# Fitting a nanobody to a polar β-sheet surface

An exposed β-sheet poses an awkward chemical problem. Its polar groups are already satisfied by water, so a binder must replace the hydrogen bonds it displaces while finding enough nonpolar surface to bury. The site considered here, on a polyhydroxyalkanoic acid system family protein from a Xanthomonadales bacterium, consists mostly of strands rich in serine and acidic residues.

Target sequence: MSSILIIHQHNCSKNEACQRAEHMLDDIANDYNLKIEHDGDGQIYFSGSGIQGEVEINHEEIHISASLGFLMLAFKPIISDKIKNKLEEIF

Starting nanobody: EVQLVESGGGLVQAGGSLRLSCAASGSDIGINSMRWYRQAPGKQRELVASIRISGSTKYVDSVKGRFTISRDNAENTLYLQMNSLKPEDTAVYYCWDPLADVDPPGYWGQGTQVTVSS

Co-folded model of the target and the binder:
């Protein structure tokens, strides 16, 4: 089991950060057939295709934790880089 | 793989206290959200408390002010401090880690029994 942890600062309101993060995750879910669950308070869970994780949005930062199944281990650097690049794009 | 071992349950009189522990291996609880669930006989498993990656906590209304979720990252152990216990708190208590639900899906440990007598 391999994991990714990314912490990214944002300068917008928590509500705006949540909207941007939700849009990002909807796009990713379409590309990778992921199931997305929201709790409505800045906590988002995603799962599917050998990846499982969560996003926590607070007023200063976005925390992303993802765990990769055995078949996804070779893609860890690619997935991590895509997440980091997307976060820089939207924040 | 991920293993979660609950302990600390027992029989206690109403108004008493217990501290539950969840020892985790194969997962770093300091970077995951963690939860406590409980299941009373004949009922569905219900969420009791959660602690997020940031350390932020939430509780179901019936336990607010009485229960405290916490973790010790150095010991990789999740805790549930239960005070002012009521007979309605009688249940098997389970910890939950999102990584444990991945492989195999639906993993639950044996849990720890809490019985509160009147």
């Amino acid at each position: 089991m391999s994991s990714i942890l990314i912490i990214h600062q944002h300068n917008c309101s928590k509500n705006e950060a949540c909207q941007r993060a939700e849009h990002m995750l909807d796009d990713i879910a379409n590309d990778y057939n992921l199931k997305i669950e929201h709790d409505g308070d800045g906590q988002i869970y995603f799962s599917g295709s050998g990846i499982q994780g969560e996003v926590e949005i607070n007023h200063e930062e976005i925390h992303i934790s993802a765990s990769l199944g055995f078949l996804m281990l070779a893609f860890k650097p690619i997935i991590s880089d895509k997440i980091k690049n997307k976060l820089e794009e939207i924040f | 793989e991920v293993q979660l071992v609950e302990s600390g349950g027992g029989l206690v009189q109403a108004g008493g206290s217990l501290r539950l522990s969840c020892a985790a291996s194969g997962s770093d609880i300091g970077i995951n959200s963690m939860r406590w669930y409980r299941q009373a006989p004949g009922k569905q498993r219900e969420l009791v408390a959660s602690i997020r990656i940031s350390g932020s906590t939430k509780y179901v209304d019936s336990v607010k002010g009485r229960f405290t979720i916490s973790r010790d990252n150095a010991e990789n152990t999740l805790y549930l401090q239960m005070n002012s216990l009521k007979p309605e708190d009688t249940a098997v208590y389970y910890c939950w880690d999102p990584l444990a639900d991945v492989d195999p899906p639906g993993y639950w440990g044996q849990g720890t029994q809490v019985t509160v007598s009147s």

Numbering is sequential along each chain and follows no antibody scheme; residues belong to the nanobody unless assigned to the target. All structures and outcomes are computed rather than measured, so real binding may differ. Each variant is built on the running best and compared with it, beginning with a starting design that cannot be placed reliably on the target.

## The three binding loops

R52->L ranks worse than the starting design. It trades a positive charge in CDR2 for a hydrophobic side chain, but neither design has a dependable pose, so contacts cannot explain the result.

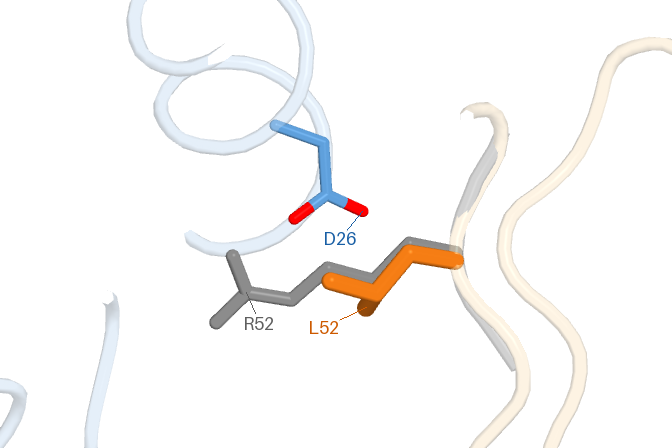
R52->L near target D26, with the old binder laid onto the new pose; close-ups show the old side chain in gray, the new in orange and target residues in blue. Dashes in these pictures mark polar contacts in a single prediction; the description keeps to bonds found in a majority of the models.

For I53->L/S54->Y/L99->A/V102->I, the predicted effect is negative. These substitutions add bulk to CDR2 and reshape two aliphatic side chains in CDR3, and the placement remains too uncertain to interpret.

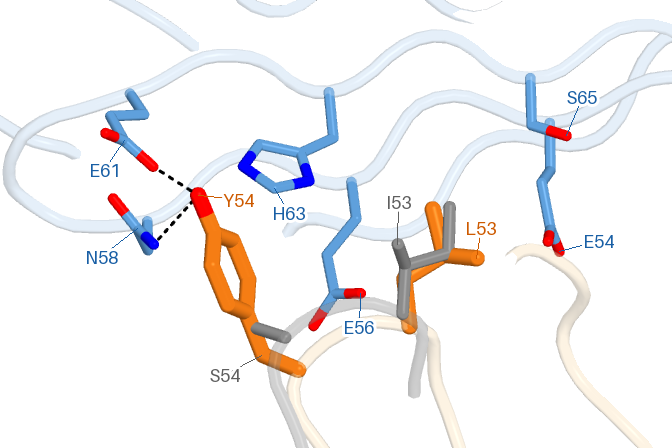
S54->Y and I53->L, with target E54, E56, H63 and S65.

I31->V/S33->I/I53->L/S56->N is also predicted to impair binding. Two serine hydroxyls disappear from CDR1 and CDR2, though there is still no reliable complex to show whether they matter.

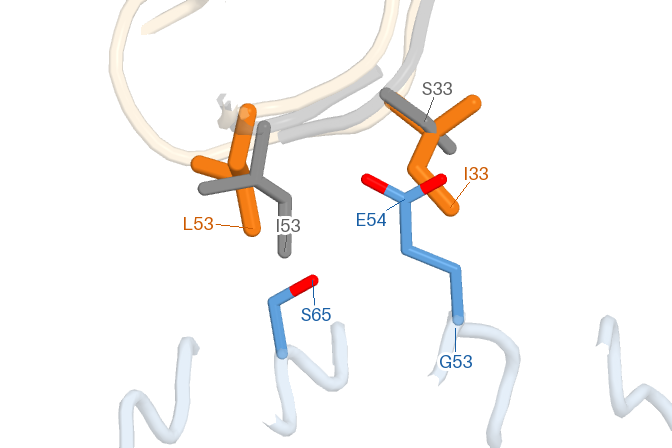
S33->I and I53->L, with target G53, E54 and S65, the old binder laid onto the new pose.

V102->K ranks better and becomes the running best. A defined pose emerges, in which the CDR3 lysine forms a salt bridge with target E37. Valine offers nothing to a carboxylate, so the added charge plausibly helps orient the nanobody on this acidic surface.

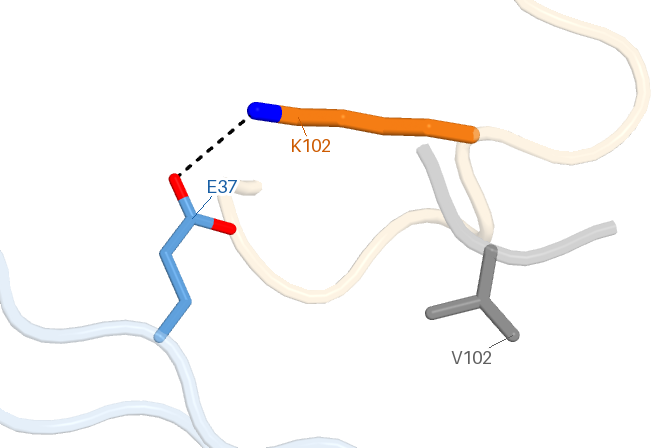
V102->K, with target E37, the old binder laid onto the new pose.

## CDR1 and CDR2 against the strands

The predicted effect of I31->N/R52->I is strongly negative. In the running best, the backbone of I31 hydrogen-bonds to target S65. R52 makes a salt bridge with target D41, hydrogen-bonds to that residue's backbone and to target Q43, and lies against target E56. The variant has no reliable pose. Isoleucine cannot reproduce arginine's polar interactions, which is a likely cause, although the change at position 31 may contribute.

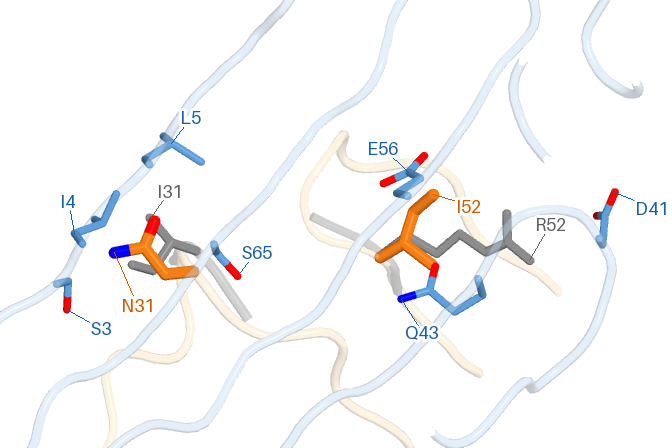
R52->I and I31->N laid onto the earlier pose, with target L5, D41, Q43, E56 and S65.

I29->R/I53->L is predicted to improve binding, and both substitutions are carried forward. Whereas I29 has no lasting contact, the longer, polar R29 hydrogen-bonds to target Q52 and rests on target S67. L53 retains isoleucine's packing against target E54, H63 and S65 and its backbone bond to target E56, while also reaching target I64. Nearby, S54 gains contact with target H63. The gains apparently outweigh the loss of hydrogen bonds from I31, R35 and R52 to target S65, Y45 and Q43, respectively.

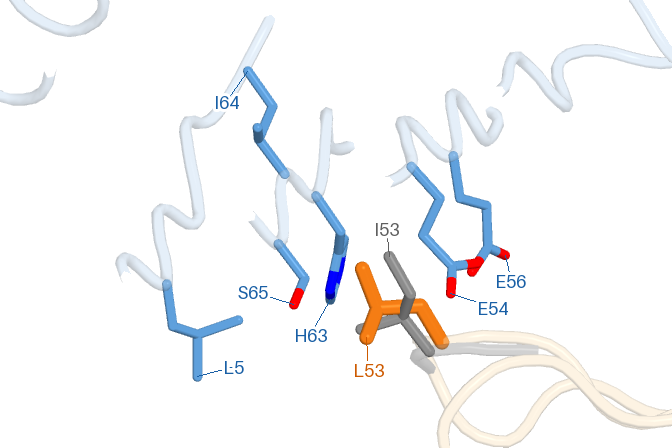
I53->L, with target E54, E56, H63, I64 and S65.

D28->A/S33->K/R35->T/L99->I ranks far worse, and the pose becomes uncertain. D28 has no regular partner in the running best, but S33 hydrogen-bonds to target E54 through both backbone and side chain, R35 pairs with target D39, and L99 covers target Y45 and G53. Lysine may be too long for serine's place, and threonine cannot form a salt bridge, but the individual costs are not separable.

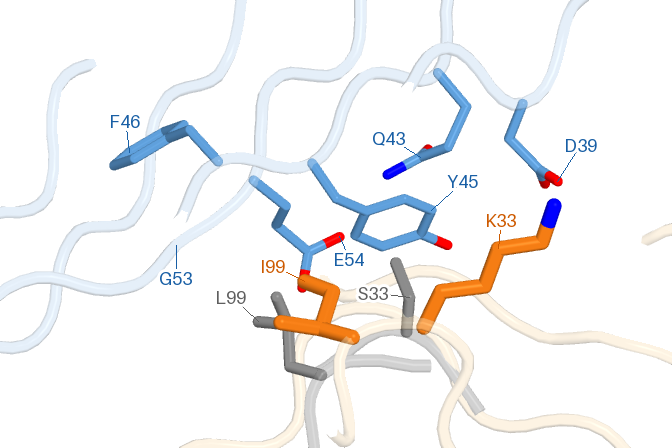
L99->I and S33->K laid onto the earlier pose, with target D39, Y45, G53 and E54.

R35->N/L53->F is predicted to impair binding severely. Short, neutral asparagine gives up the salt bridge to target D39, while a rigid phenyl ring may crowd the space that leucine occupies beside target H63, I64 and S65. Either change could explain why no dependable pose remains.

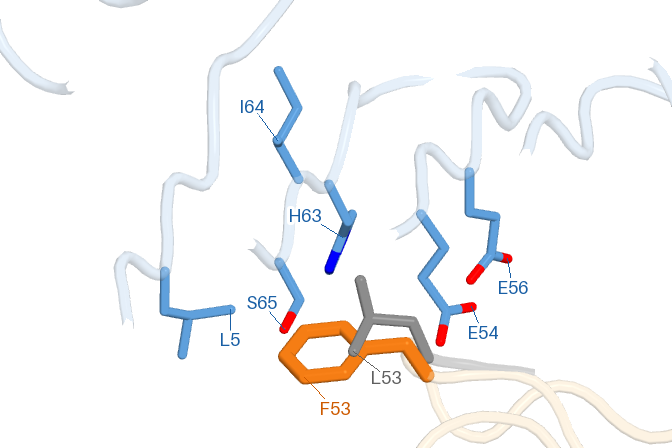
L53->F laid onto the earlier pose, with target E54, E56, H63, I64 and S65.

## CDR3 and the surface around target Y45

D101->F leaves the ranking essentially unchanged and is not retained. The CDR3 aspartate makes no steady contact, whereas phenylalanine lies against target E37, Y45 and S47, and L99 additionally reaches target Q52. The contacts do not explain why this larger interface brings no predicted benefit.

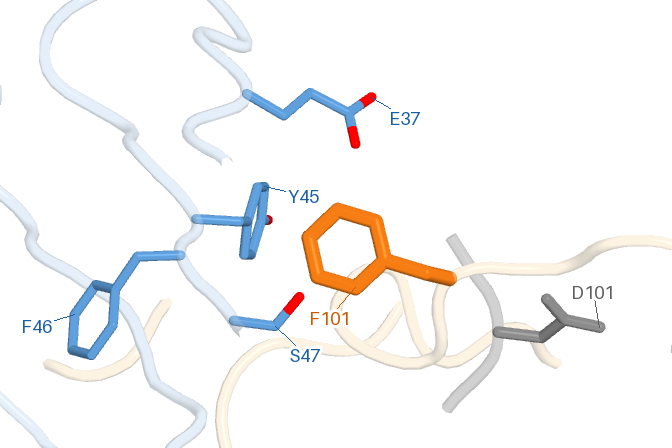
D101->F, with target E37, Y45, F46 and S47.

With N32->F/L53->I/K58->E/P98->Y, the predicted effect is positive, giving a new running best. In CDR1, the hydrogen bond from N32 to target S65 gives way to a phenyl ring spread over target G53, E54, S65, A66 and S67. These mostly small residues probably leave a flat patch that suits an aromatic group. Y98 keeps proline's contact with target Y45 and adds packing against target G53 and a hydrogen bond to its backbone.

The pose shifts, restoring the bond from the I31 backbone to target S65. There are apparent costs as well: I53 no longer reaches target I64, R29 leaves target S67, and L99 leaves target Y45 and G53. E58 also places a negative charge beside target D41, where lysine makes a salt bridge. The gain belongs to the combination and need not reflect well on every substitution.

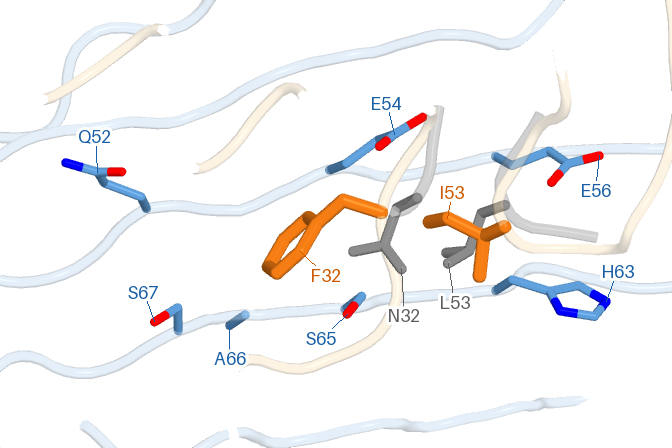
L53->I and N32->F, with target E54, H63, S65, A66 and S67.

S27->A/R29->F/I53->V/K102->L ranks much worse and cannot be placed with confidence. In the running best, S27 grazes target M1, R29 rests against it, and K102 only brushes target E37, S47 and Q52. The smaller valine may fill isoleucine's place beside target E54, H63 and S65 less well. Removing two positive charges may also weaken the expected attraction to an acidic target.

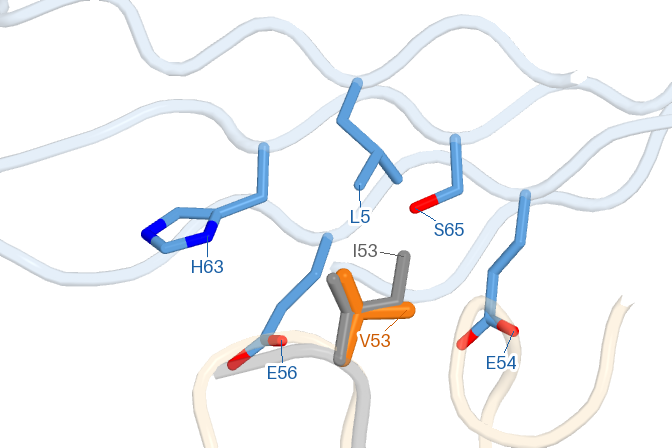
I53->V, with target L5, E54, E56, H63 and S65.

A large negative effect is predicted for R29->L/Y98->P/D101->F/K102->L. L29 loses contact with target M1, and P98 keeps target Y45 but gives up target G53. Yet much packing is added: F101 meets target E37 and Y45, L102 meets target Y45, F46 and S47, and I31 meets target L5. As in the preceding variant, R29 and K102 are both removed, suggesting that their charge matters more than their modest contacts imply.

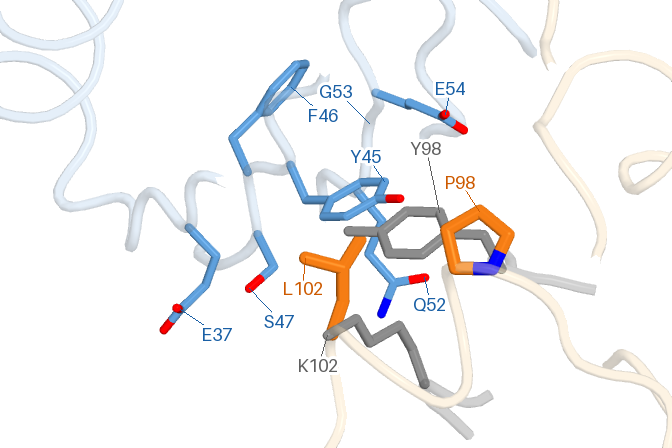
Y98->P and K102->L, with target E37, Y45, F46, S47 and G53.

S27->N/T57->I/Y98->P/D103->S ranks better, and the whole set is kept. Position 27 still only skims target M1, and positions 57 and 103 have no stable contact before or after. P98 again retains target Y45 without target G53, while R29 gains a backbone hydrogen bond to target S67. That bond, or the removal of the negative charge on D103, may help, but the contacts give no clear explanation. Tyrosine at position 98 is evidently dispensable in this setting.

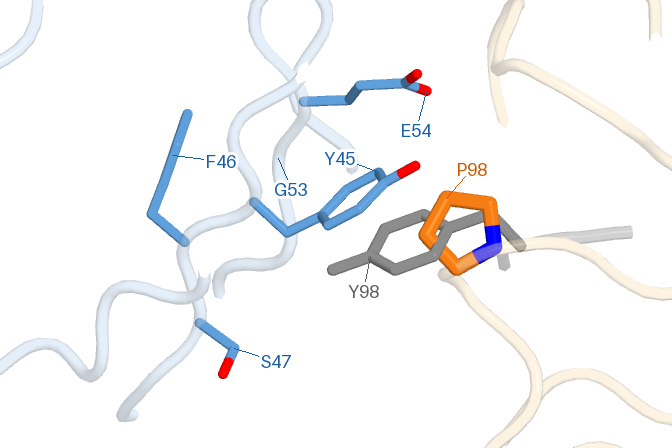
Y98->P, with target Y45, F46, S47, G53 and E54.

## The CDR1 and CDR2 footprint

G30->H/F32->D/R52->N/L99->S is predicted to impair binding greatly, and the defined pose is lost. In the running best, G30 lightly touches target S3, F32 covers the patch around target A66, R52 pairs with target D41, and L99 lies on target Q52 and S67. The variant removes nonpolar surface and a salt bridge, and introduces a carboxylate at a position facing target E54. Any of these could be costly.

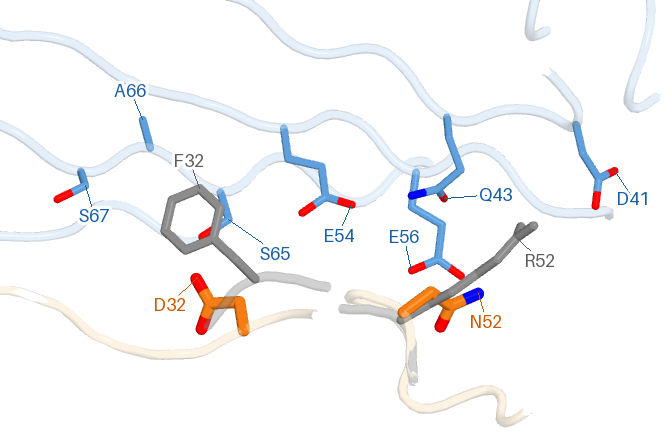
R52->N and F32->D laid onto the earlier pose, with target D41, Q43, E54, E56 and A66.

G26->S/F32->Y/S54->T/S56->A ranks far below the running best and has no reliable placement. G26 and S56 make only glancing contact with target M1 and E56, respectively. By contrast, F32 packs broadly against the sheet, and S54 hydrogen-bonds to target E56 while touching target H63. An added hydroxyl or methyl group may not fit at these closely engaged positions, though neither is tested alone.

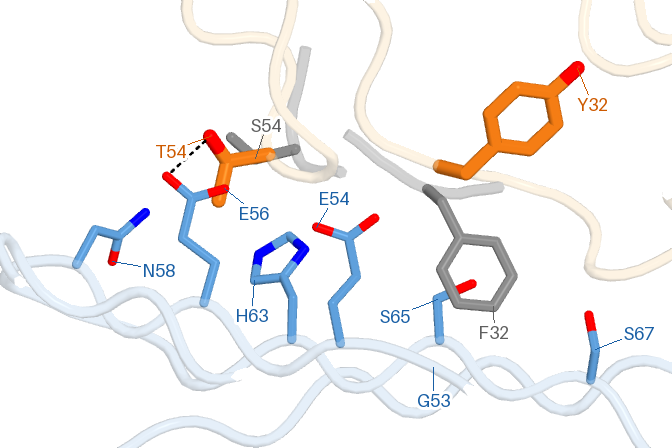
F32->Y and S54->T, with target G53, E54, E56, H63, S65 and S67.

For R35->M/I53->L, the predicted effect is negative. R35 forms a salt bridge with target D39 and a hydrogen bond with target Y45, whereas methionine merely grazes that tyrosine. L53 again adds contact with target I64, but R29 loses its backbone bond to target S67. Because I53->L also occurs in an improved variant, the loss of arginine is the more likely cause.

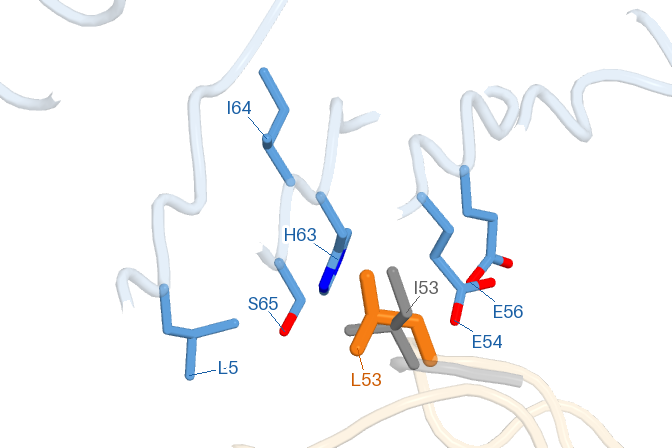
I53->L, with target E54, E56, H63, I64 and S65.

## The assembled interface

The overall best design differs from the start by S27->N/I29->R/N32->F/T57->I/K58->E/V102->K/D103->S. It ranks far better than the starting nanobody, and its interface is predicted with confidence.

Final sequence: EVQLVESGGGLVQAGGSLRLSCAASGNDRGIFSMRWYRQAPGKQRELVASIRISGSIEYVDSVKGRFTISRDNAENTLYLQMNSLKPEDTAVYYCWDPLADKSPPGYWGQGTQVTVSS

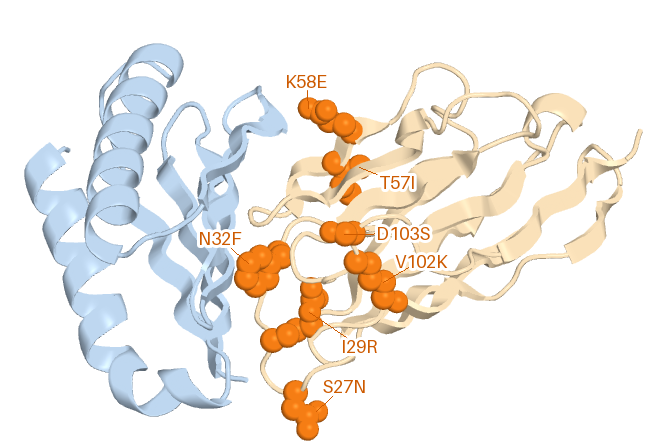
The whole final complex, with the target in pale blue, the binder in pale orange and side chains that differ from the start as orange spheres.

The predictions favor a binder whose CDR1 and CDR2 hydrogen-bond along the strands, through the backbones of R29, I31, S33, I53 and S54. Serines at positions 33 and 54 add side-chain bonds to target E54 and E56, and arginines at positions 35 and 52 pair with target D39 and D41. Packing comes from phenylalanine at position 32 over the small residues around target A66, isoleucine or leucine at position 53 beside target H63, W96 and P98 on target Y45, and L99 on target Q52 and S67. Lysine at position 102 is the only substitution that improves the ranking in isolation, although its salt bridge does not persist.

The predictions disfavor removing the positive charges at positions 29, 35, 52 and 102, making position 32 more polar, or enlarging the serines at positions 33 and 54, with the caveat that most of this evidence comes from combined substitutions. They also give no reason to add hydrophobic bulk at positions 101 and 102 simply to enlarge the interface.